The target was a VapC family toxin of a type II toxin-antitoxin system from Isoptericola.

Target sequence: MTAVVDASILAEYLVGSDAGMTARRHFAAHDSDLHAPDHAFIEVMTVLRGWDLGGHVPSARLGSALEDLSIVPLRRWPVDRLRGRIWALRQNISAYDAGYIALAEQLDASLLTADRHLERAAERFSPCAVELIAASTGR

Starting nanobody, numbered sequentially along the chain: QVQLAESGGGLVQPGGSLRLSCSASGGNFDEIIFGWYRQAPGKQRELVASIGTERNGRTNYADSVKGRFTISRDNVEKRVYLEMNNLKPEDTAVYYCNAIFDFGNYWGQGTQVTVSS

The two are predicted to dock like this:
């Protein structure tokens, strides 16, 4: 099964939260092939930074998560070739969120996210399959 | 590289029906995601309906057309259709076929639909 992951679920995965472990079980159960657009890297660091500043996750775990980001078995995609589709979605969806949707469309993949707003946007404006795993970190 | 051609537009009375057709050439038809968009004068282009690849088959509709419009694909004839029923004056627009394939985003030239007494 081909899956695109966004920064929200990727961050949960990296810190090993309940949502992250749920995602791991889903990937194993479906023999999933993981993909993300390149900007996911920056967005994950933004999520981890917010958790550090907000005291939601111990700093040592965030340090380990940051190191693990470089070895996560996922394929990263340049976003430049998605620009036409991202632009087509601009009336309703931010460029960052549209990048995840556009990649899922191009790969005929399921989009996996912990972000309810991204899940709703995908359901409303794209035929791509989307799965929500409720976030367990940083409520 | 995908090339798209729309047909089936025209003038119709309120409450009437039309069927738009889009033929696609190039790429692999089964792997293309198709959509219909429309643009009325002075307005932004908006999504009307979309349909996933042959394997996916999921459809999506704008709220304004749900229950009245149906998108479908014919993978044998390599055509995509928009069945439009119970047409209203606010459906008046140029309708564009859209295709997403292999990191490309392709558009047809558009077909005019006019709903008027």
């Amino acid at each position: 099964m081909t899956a695109v992951v966004d920064a929200s679920i990727l961050a949960e995965y990296l810190v090993g939260s309940d949502a992250g472990m749920t995602a791991r079980r889903h990937f194993a159960a479906h023999d999933s092939d993981l993909h993300a657009p390149d900007h996911a890297f920056i967005e994950v660091m933004t999520v981890l930074r917010g958790w550090d500043l907000g005291g939601h996750v111990p700093s040592a775990r965030l340090g380990s998560a940051l190191e693990d980001l470089s070895i996560v078995p996922l394929r990263r995609w340049p976003v430049d070739r998605l620009r036409g589709r991202i632009w087509a979605l601009r009336q309703n969806i931010s460029a960052y969120d549209a990048g995840y949707i556009a990649l899922a469309e191009q790969l005929d993949a399921s989009l996996l996210t912990a972000d309810r707003h991204l899940e709703r946007a995908a359901e409303r404006f794209s035929p791509c399959a989307v799965e929500l795993i409720a976030a367990s970190t940083g409520r | 590289q995908v090339q798209l051609a729309e047909s089936g537009g025209g003038l119709v009375q309120p409450g009437g029906s039309l069927r738009l057709s889009c033929s696609a050439s190039g790429g692999n038809f089964d792997e293309i995601i198709f959509g219909w968009y429309r643009q009325a004068p002075g307005k932004q282009r908006e999504l009307v309906a979309s349909i996933g690849t042959e394997r996916n088959g999921r459809t999506n509709y704008a709220d304004s057309v749900k229950g009245r419009f149906t998108i479908s694909r014919d993978n044998v004839e390599k055509r995509v259709y928009l069945e439009m029923n119970n047409l209203k004056p606010e459906d008046t627009a140029v309708y564009y076929c859209n295709a997403i394939f292999d990191f490309g985003n392709y558009w047809g030239q558009g077909t005019q639909v006019t709903v008027s007494s």

All structures and binding outcomes described here were predicted by computation, and none came from an experiment.

The pair S50M and F101Y, compared with the starting design, was predicted to enhance affinity for the target. In the binder's CDR2, Ser50 had rested against target Pro127, whereas the longer, flexible methionine also reached target Arg85. Position 101 in CDR3 only grazed target Gln106, whether as phenylalanine or tyrosine. The added packing offered a plausible explanation, although neither substitution was tested alone. This variant became the baseline.

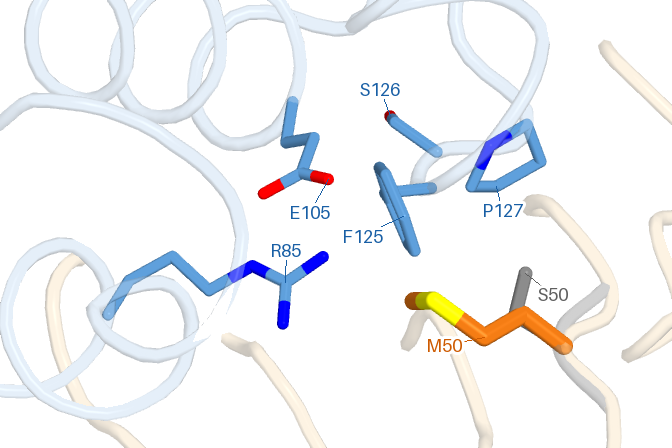
S50M, with the old side chain in gray, the new one in orange, and target residues including Arg85 and Pro127 in blue. The close-ups each come from a single predicted structure, whose polar contacts are dashed; some don't hold up in repeat predictions, and the text doesn't count them.

When it came to Y101W and F103K, predicted binding became much worse, and the baseline was kept. The binder's Phe103 had nestled among target Trp77, Arg81, Leu82 and Gln106, while Tyr101 lay at the margin. The variant could not be placed reliably on the target. A charged lysine was probably ill suited to the partly hydrophobic site, but the bulkier tryptophan may also have contributed.

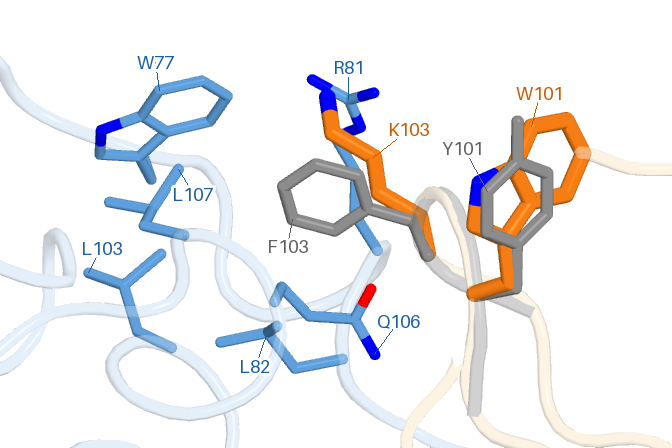
F103K and Y101W laid onto the earlier pose, with target residues including Trp77, Arg81, Leu82 and Gln106.

With N56F and G104K, the modelled association deteriorated sharply, and both were discarded. Asn56 in CDR2 had hydrogen-bonded to the backbone of target Pro127, which a phenylalanine side chain cannot do. Gly104 had only brushed target Gln106, but may have given CDR3 a conformation less accessible to lysine. No dependable pose emerged to distinguish these possibilities.

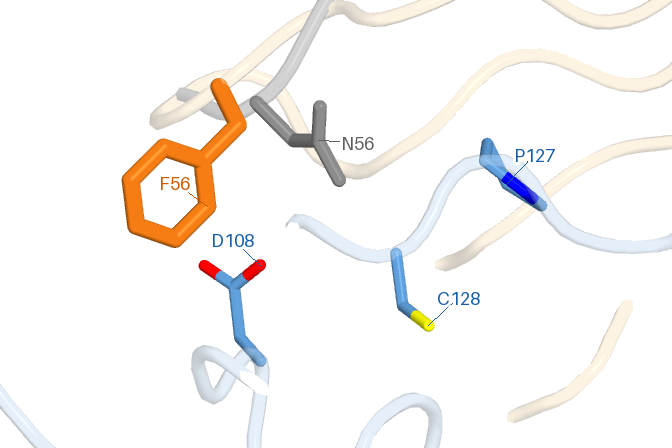
N56F beside target Asp108, Pro127 and Cys128.

Predicted affinity following M50Y turned out far lower, so methionine was retained. The binder's Tyr50 still packed against target Arg85 and Pro127, and even added a hydrogen bond to Arg85. The contacts therefore did not explain the loss, though a rigid ring may have been harder to accommodate than a flexible chain.

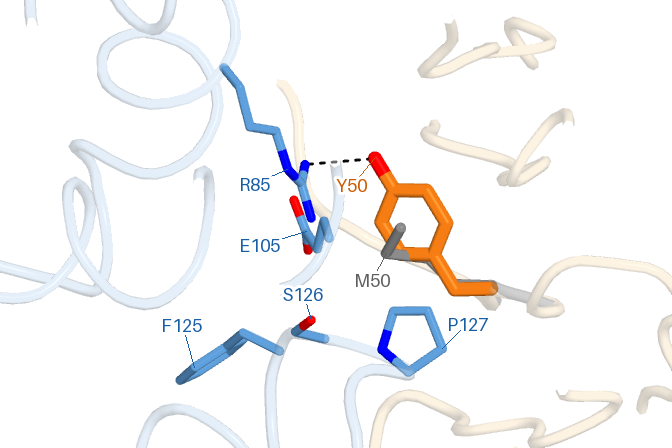
M50Y with target residues including Arg85 and Pro127.

Introducing I100T and F103N into the binder greatly decreased its predicted affinity, leaving the baseline unchanged. Ile100 in CDR3 had lain against target Arg85, and Phe103 had occupied the site around target Trp77 and Leu82. Both replacements were smaller and more polar, and the variant had no well-defined pose. Lost hydrophobic packing was a likely cause, though it could not be apportioned between them.

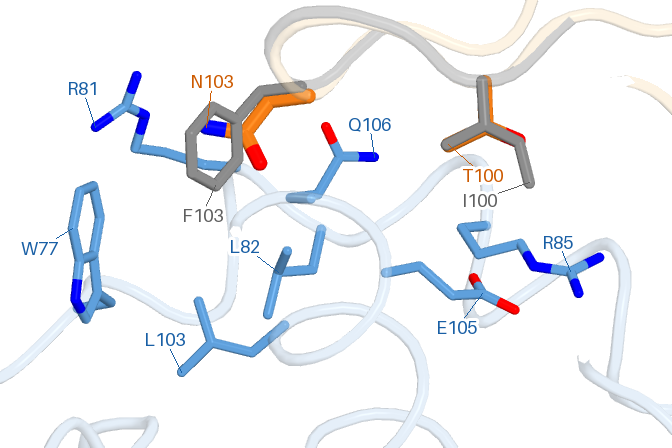
F103N and I100T laid onto the earlier pose, with target residues including Trp77, Leu82, Arg85 and Gln106.

When introduced together, M50S and Y101K severely impaired modelled binding and were not carried forward. Restoring serine preserved the contact with target Pro127 but gave up that with Arg85, while Lys101, like tyrosine, scarcely met target Gln106. The binder's Gln44 also lost a hydrogen bond to target Gln91. Reduced packing at position 50 may have mattered, but its effect was inseparable from that of the lysine.

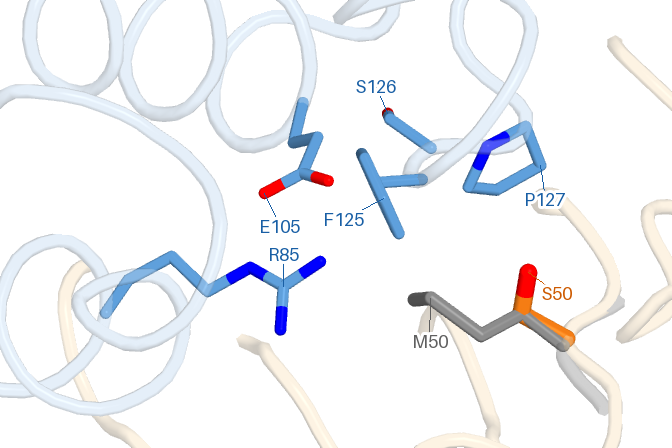
M50S with target residues including Arg85 and Pro127.

The combination of I33V and R55K was predicted to reduce affinity relative to the baseline, which remained in place. Ile33 in CDR1 had packed against target Glu105 and Pro127, which the shorter valine hardly reached. Arg55 in CDR2 had formed a salt bridge with target Asp108 and hydrogen-bonded to its backbone, but lysine kept only a faint contact. The binder's Asn56 also lost its bond to the Pro127 backbone. Both substitutions were chemically conservative, yet each shortened a side chain's reach.

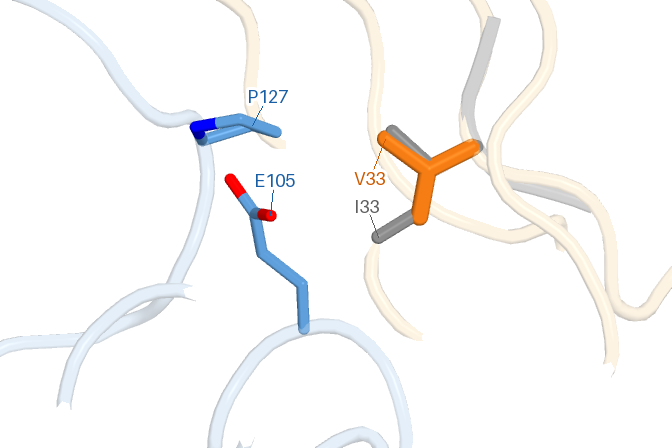
I33V beside target Glu105 and Pro127.

As for N105F, predicted binding became much better, and this variant took over as the baseline. Asn105 in CDR3 had touched target Gly84 and hydrogen-bonded to its backbone. Phenylalanine gave up that bond but spread across Gly84, Arg85 and Ala88. Glycine and alanine leave a helix face relatively open, which probably suited a flat, nonpolar ring. Elsewhere, the binder's Ile100 gained packing against target Glu105 and Gln106, and its Gln44 formed a hydrogen bond to target Arg90.

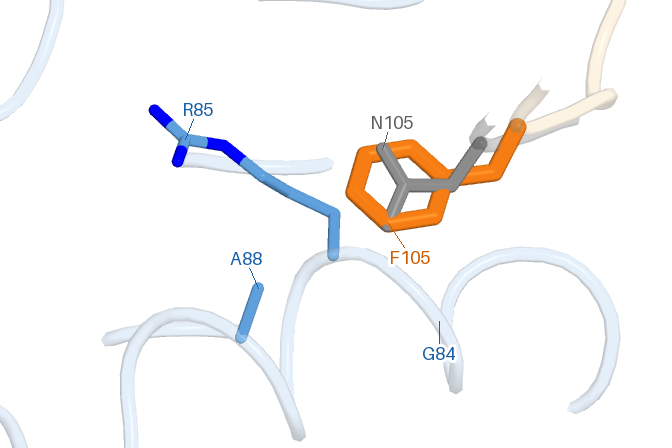
N105F beside target Gly84, Arg85 and Ala88.

With R58A and Y101H, the association appeared far weaker in the prediction, and neither was adopted. Arg58 in CDR2 had lain along target Pro127 and Ala129, a surface that alanine would be too short to cover, while Tyr101 had only skimmed target Gln106. The variant's placement was uncertain, and either substitution could have been responsible.

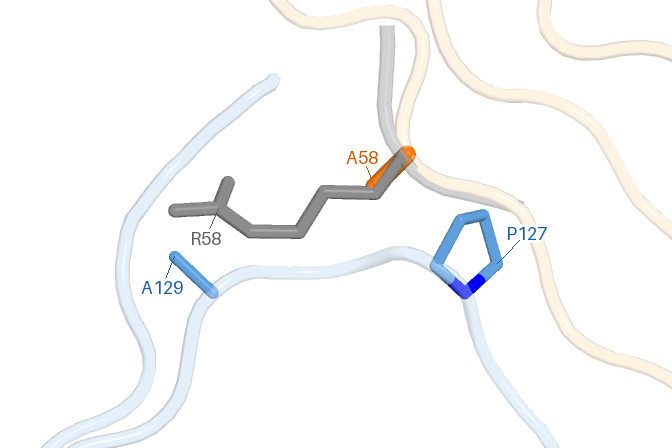
R58A laid onto the earlier pose, with target Pro127 and Ala129.

Computed affinity following I33Y and T59S came out higher, establishing a new baseline. The binder's Ile33 had by then packed only against target Glu105, whereas tyrosine extended to Asp108, Pro127 and Cys128 as well. Ser59 in CDR2 lightly touched Pro127, where threonine had made no consistent contact, and neighbouring Asn60 gained packing on the same proline. Aromatic rings often pack well against proline, making tyrosine the likelier contributor, although it was not tested separately.

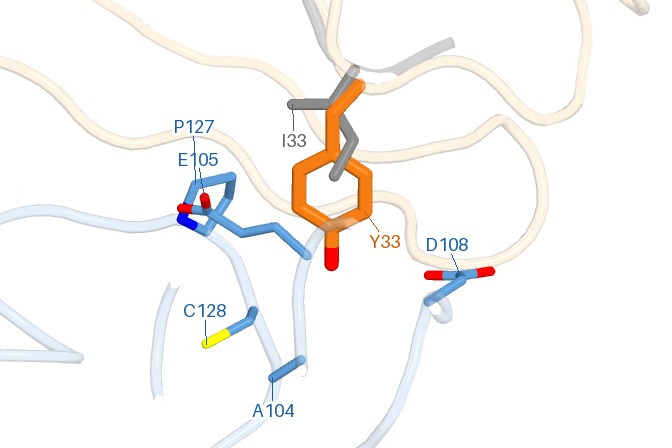
I33Y with target residues including Glu105, Asp108, Pro127 and Cys128.

Introducing Y101S markedly decreased predicted affinity, so tyrosine stayed. The binder adopted a different pose, in which Ser101 grazed target Ile71 and Pro73 instead of Gln106. Because Tyr101 had made so little contact, direct interactions did not account for the result. Its ring may instead have supported the shape of CDR3.

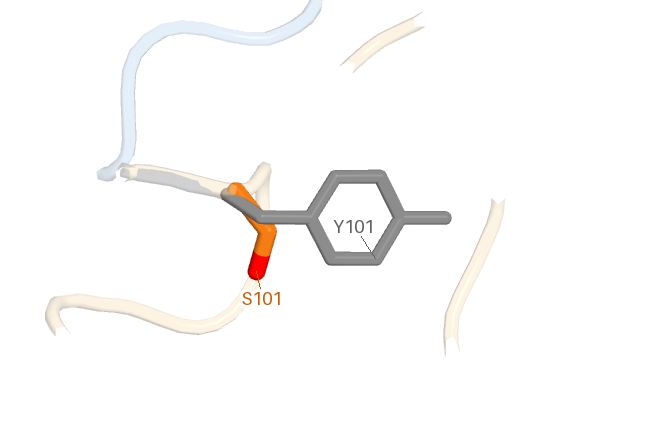
Y101S with the old binder laid onto the new pose, where no target residue was close enough to be drawn.

When placed in the binder, D102P strongly impaired predicted binding and was set aside. Asp102 in CDR3 had made glancing contact with target Arg81 and Gln106, and proline kept only the latter. More tellingly, the adjacent Phe103 lost its packing against target Leu82, Leu103 and Gln106. Proline restricts the backbone and may have pulled this neighbour partly out of its site.

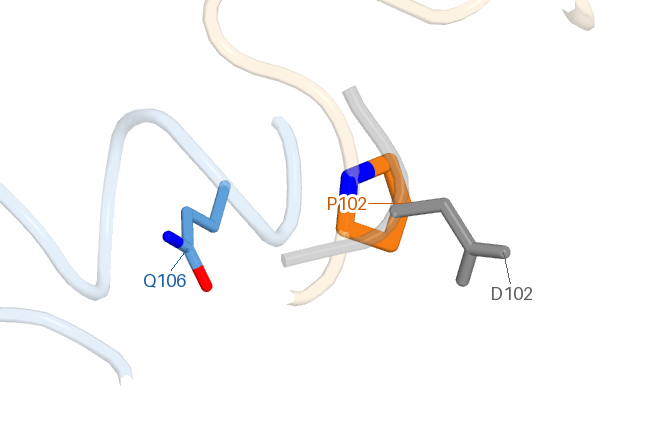
D102P beside target Gln106.

Together, R55Y and R58W were predicted to reduce affinity substantially, and the baseline stood. The binder's Arg55 had by then only brushed target Asp108, while Arg58 packed against Pro127 and Ala129. In the variant's altered pose, the backbone of Tyr55 hydrogen-bonded to target Ser64, and Trp58 bonded to the backbone of target Leu14 and lay against Val15, Gly16 and Arg61. These new contacts apparently did not compensate for leaving the original site.

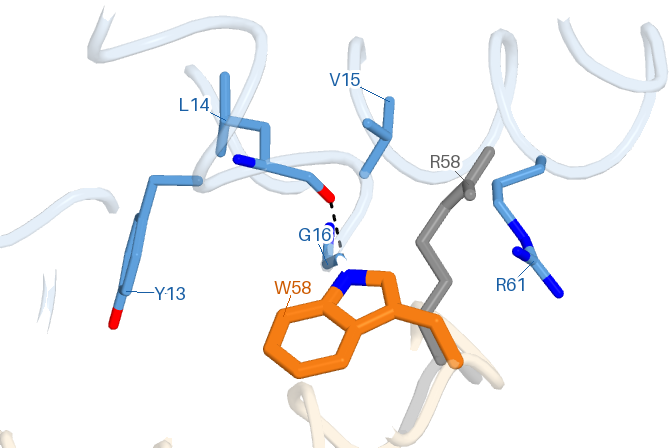
R58W with the old binder laid onto the new pose, beside target residues including Leu14, Val15, Gly16 and Arg61.

In the case of F103V, modelled binding became much worse, and phenylalanine was kept. Valine preserved the backbone hydrogen bond to target Gln106 and still packed against Trp77, Arg81 and Gln106, but no longer against target Leu82, Leu103 or Leu107. The binder's Arg58 also exchanged its packing on target Ala129 for a bond to the Pro127 backbone. This single substitution suggested that hydrophobicity alone was insufficient at position 103, and that the side chain had to reach the leucines.

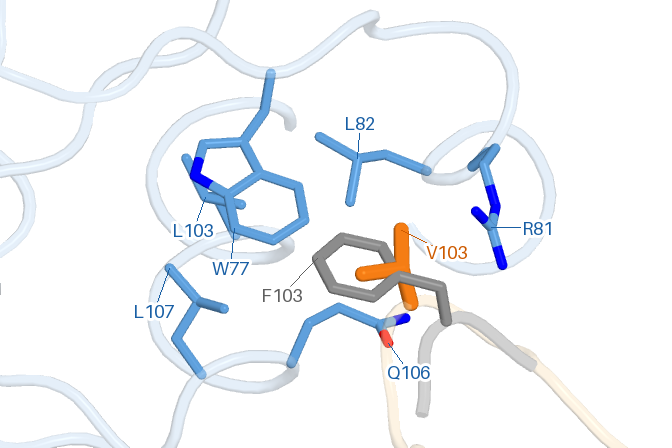
F103V with target Trp77, Arg81, Leu82, Leu103, Gln106 and Leu107.

With Y101H and D102Y, the computed association deteriorated greatly, and both were rejected. Both binder positions remained on the fringe of target Gln106, but position 102 no longer touched Arg81, and the binder's Gly104 lost a backbone hydrogen bond to Gln106. A disturbance of CDR3 was plausible, though it could not be assigned to either substitution.

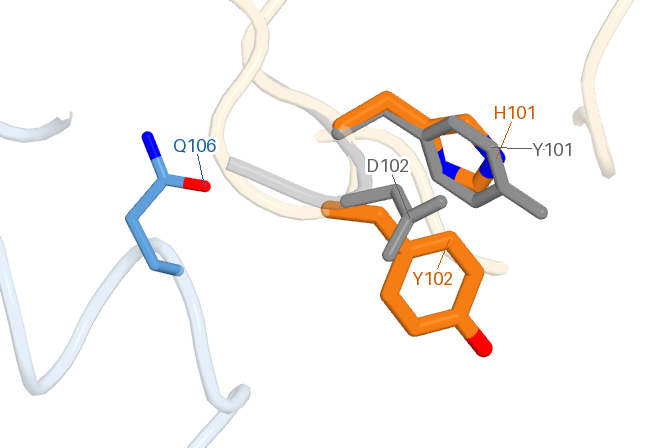
D102Y and Y101H beside target Gln106.

The best design carried I33Y, S50M, T59S, F101Y and N105F, and was predicted to bind far better than the starting nanobody, with a confidently modelled interface.

Final sequence: QVQLAESGGGLVQPGGSLRLSCSASGGNFDEIYFGWYRQAPGKQRELVAMIGTERNGRSNYADSVKGRFTISRDNVEKRVYLEMNNLKPEDTAVYYCNAIYDFGFYWGQGTQVTVSS

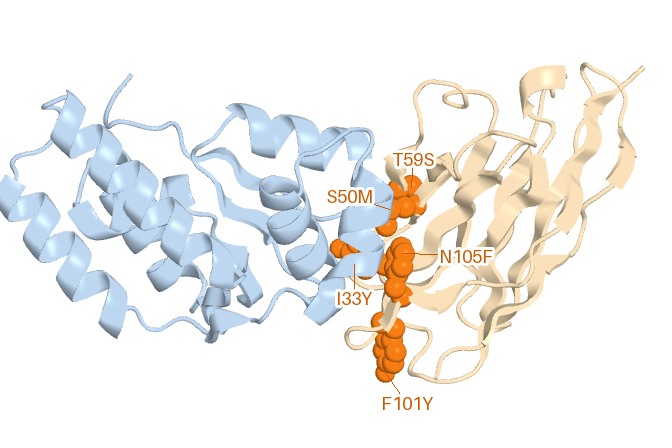
The final complex, with the target in pale blue, the binder in pale orange, and side chains differing from the start as orange spheres.

Overall, the predictions favored large nonpolar side chains against the target's helices: binder Phe103 reaching the leucines beside Trp77, Phe105 covering Gly84 and Ala88, and Ile100 lying against Arg85. Around target Pro127, the preferred design combined an aromatic Tyr33, a flexible Met50 and a long Arg58. Its polar contacts ran from binder Tyr37, Gln44, Thr53 and Asp63 to target Arg85, Arg90, Asp108 and Arg124, respectively, and from Asn56 and Asn60 to the target backbone, although only Asn56 among these was varied. The predictions also favored keeping binder Tyr101, Asp102 and Gly104, perhaps to preserve the shape of CDR3. They argued against a smaller or polar residue at position 103, serine at 101, proline at 102, and tyrosine at 50, even though that tyrosine added a hydrogen bond.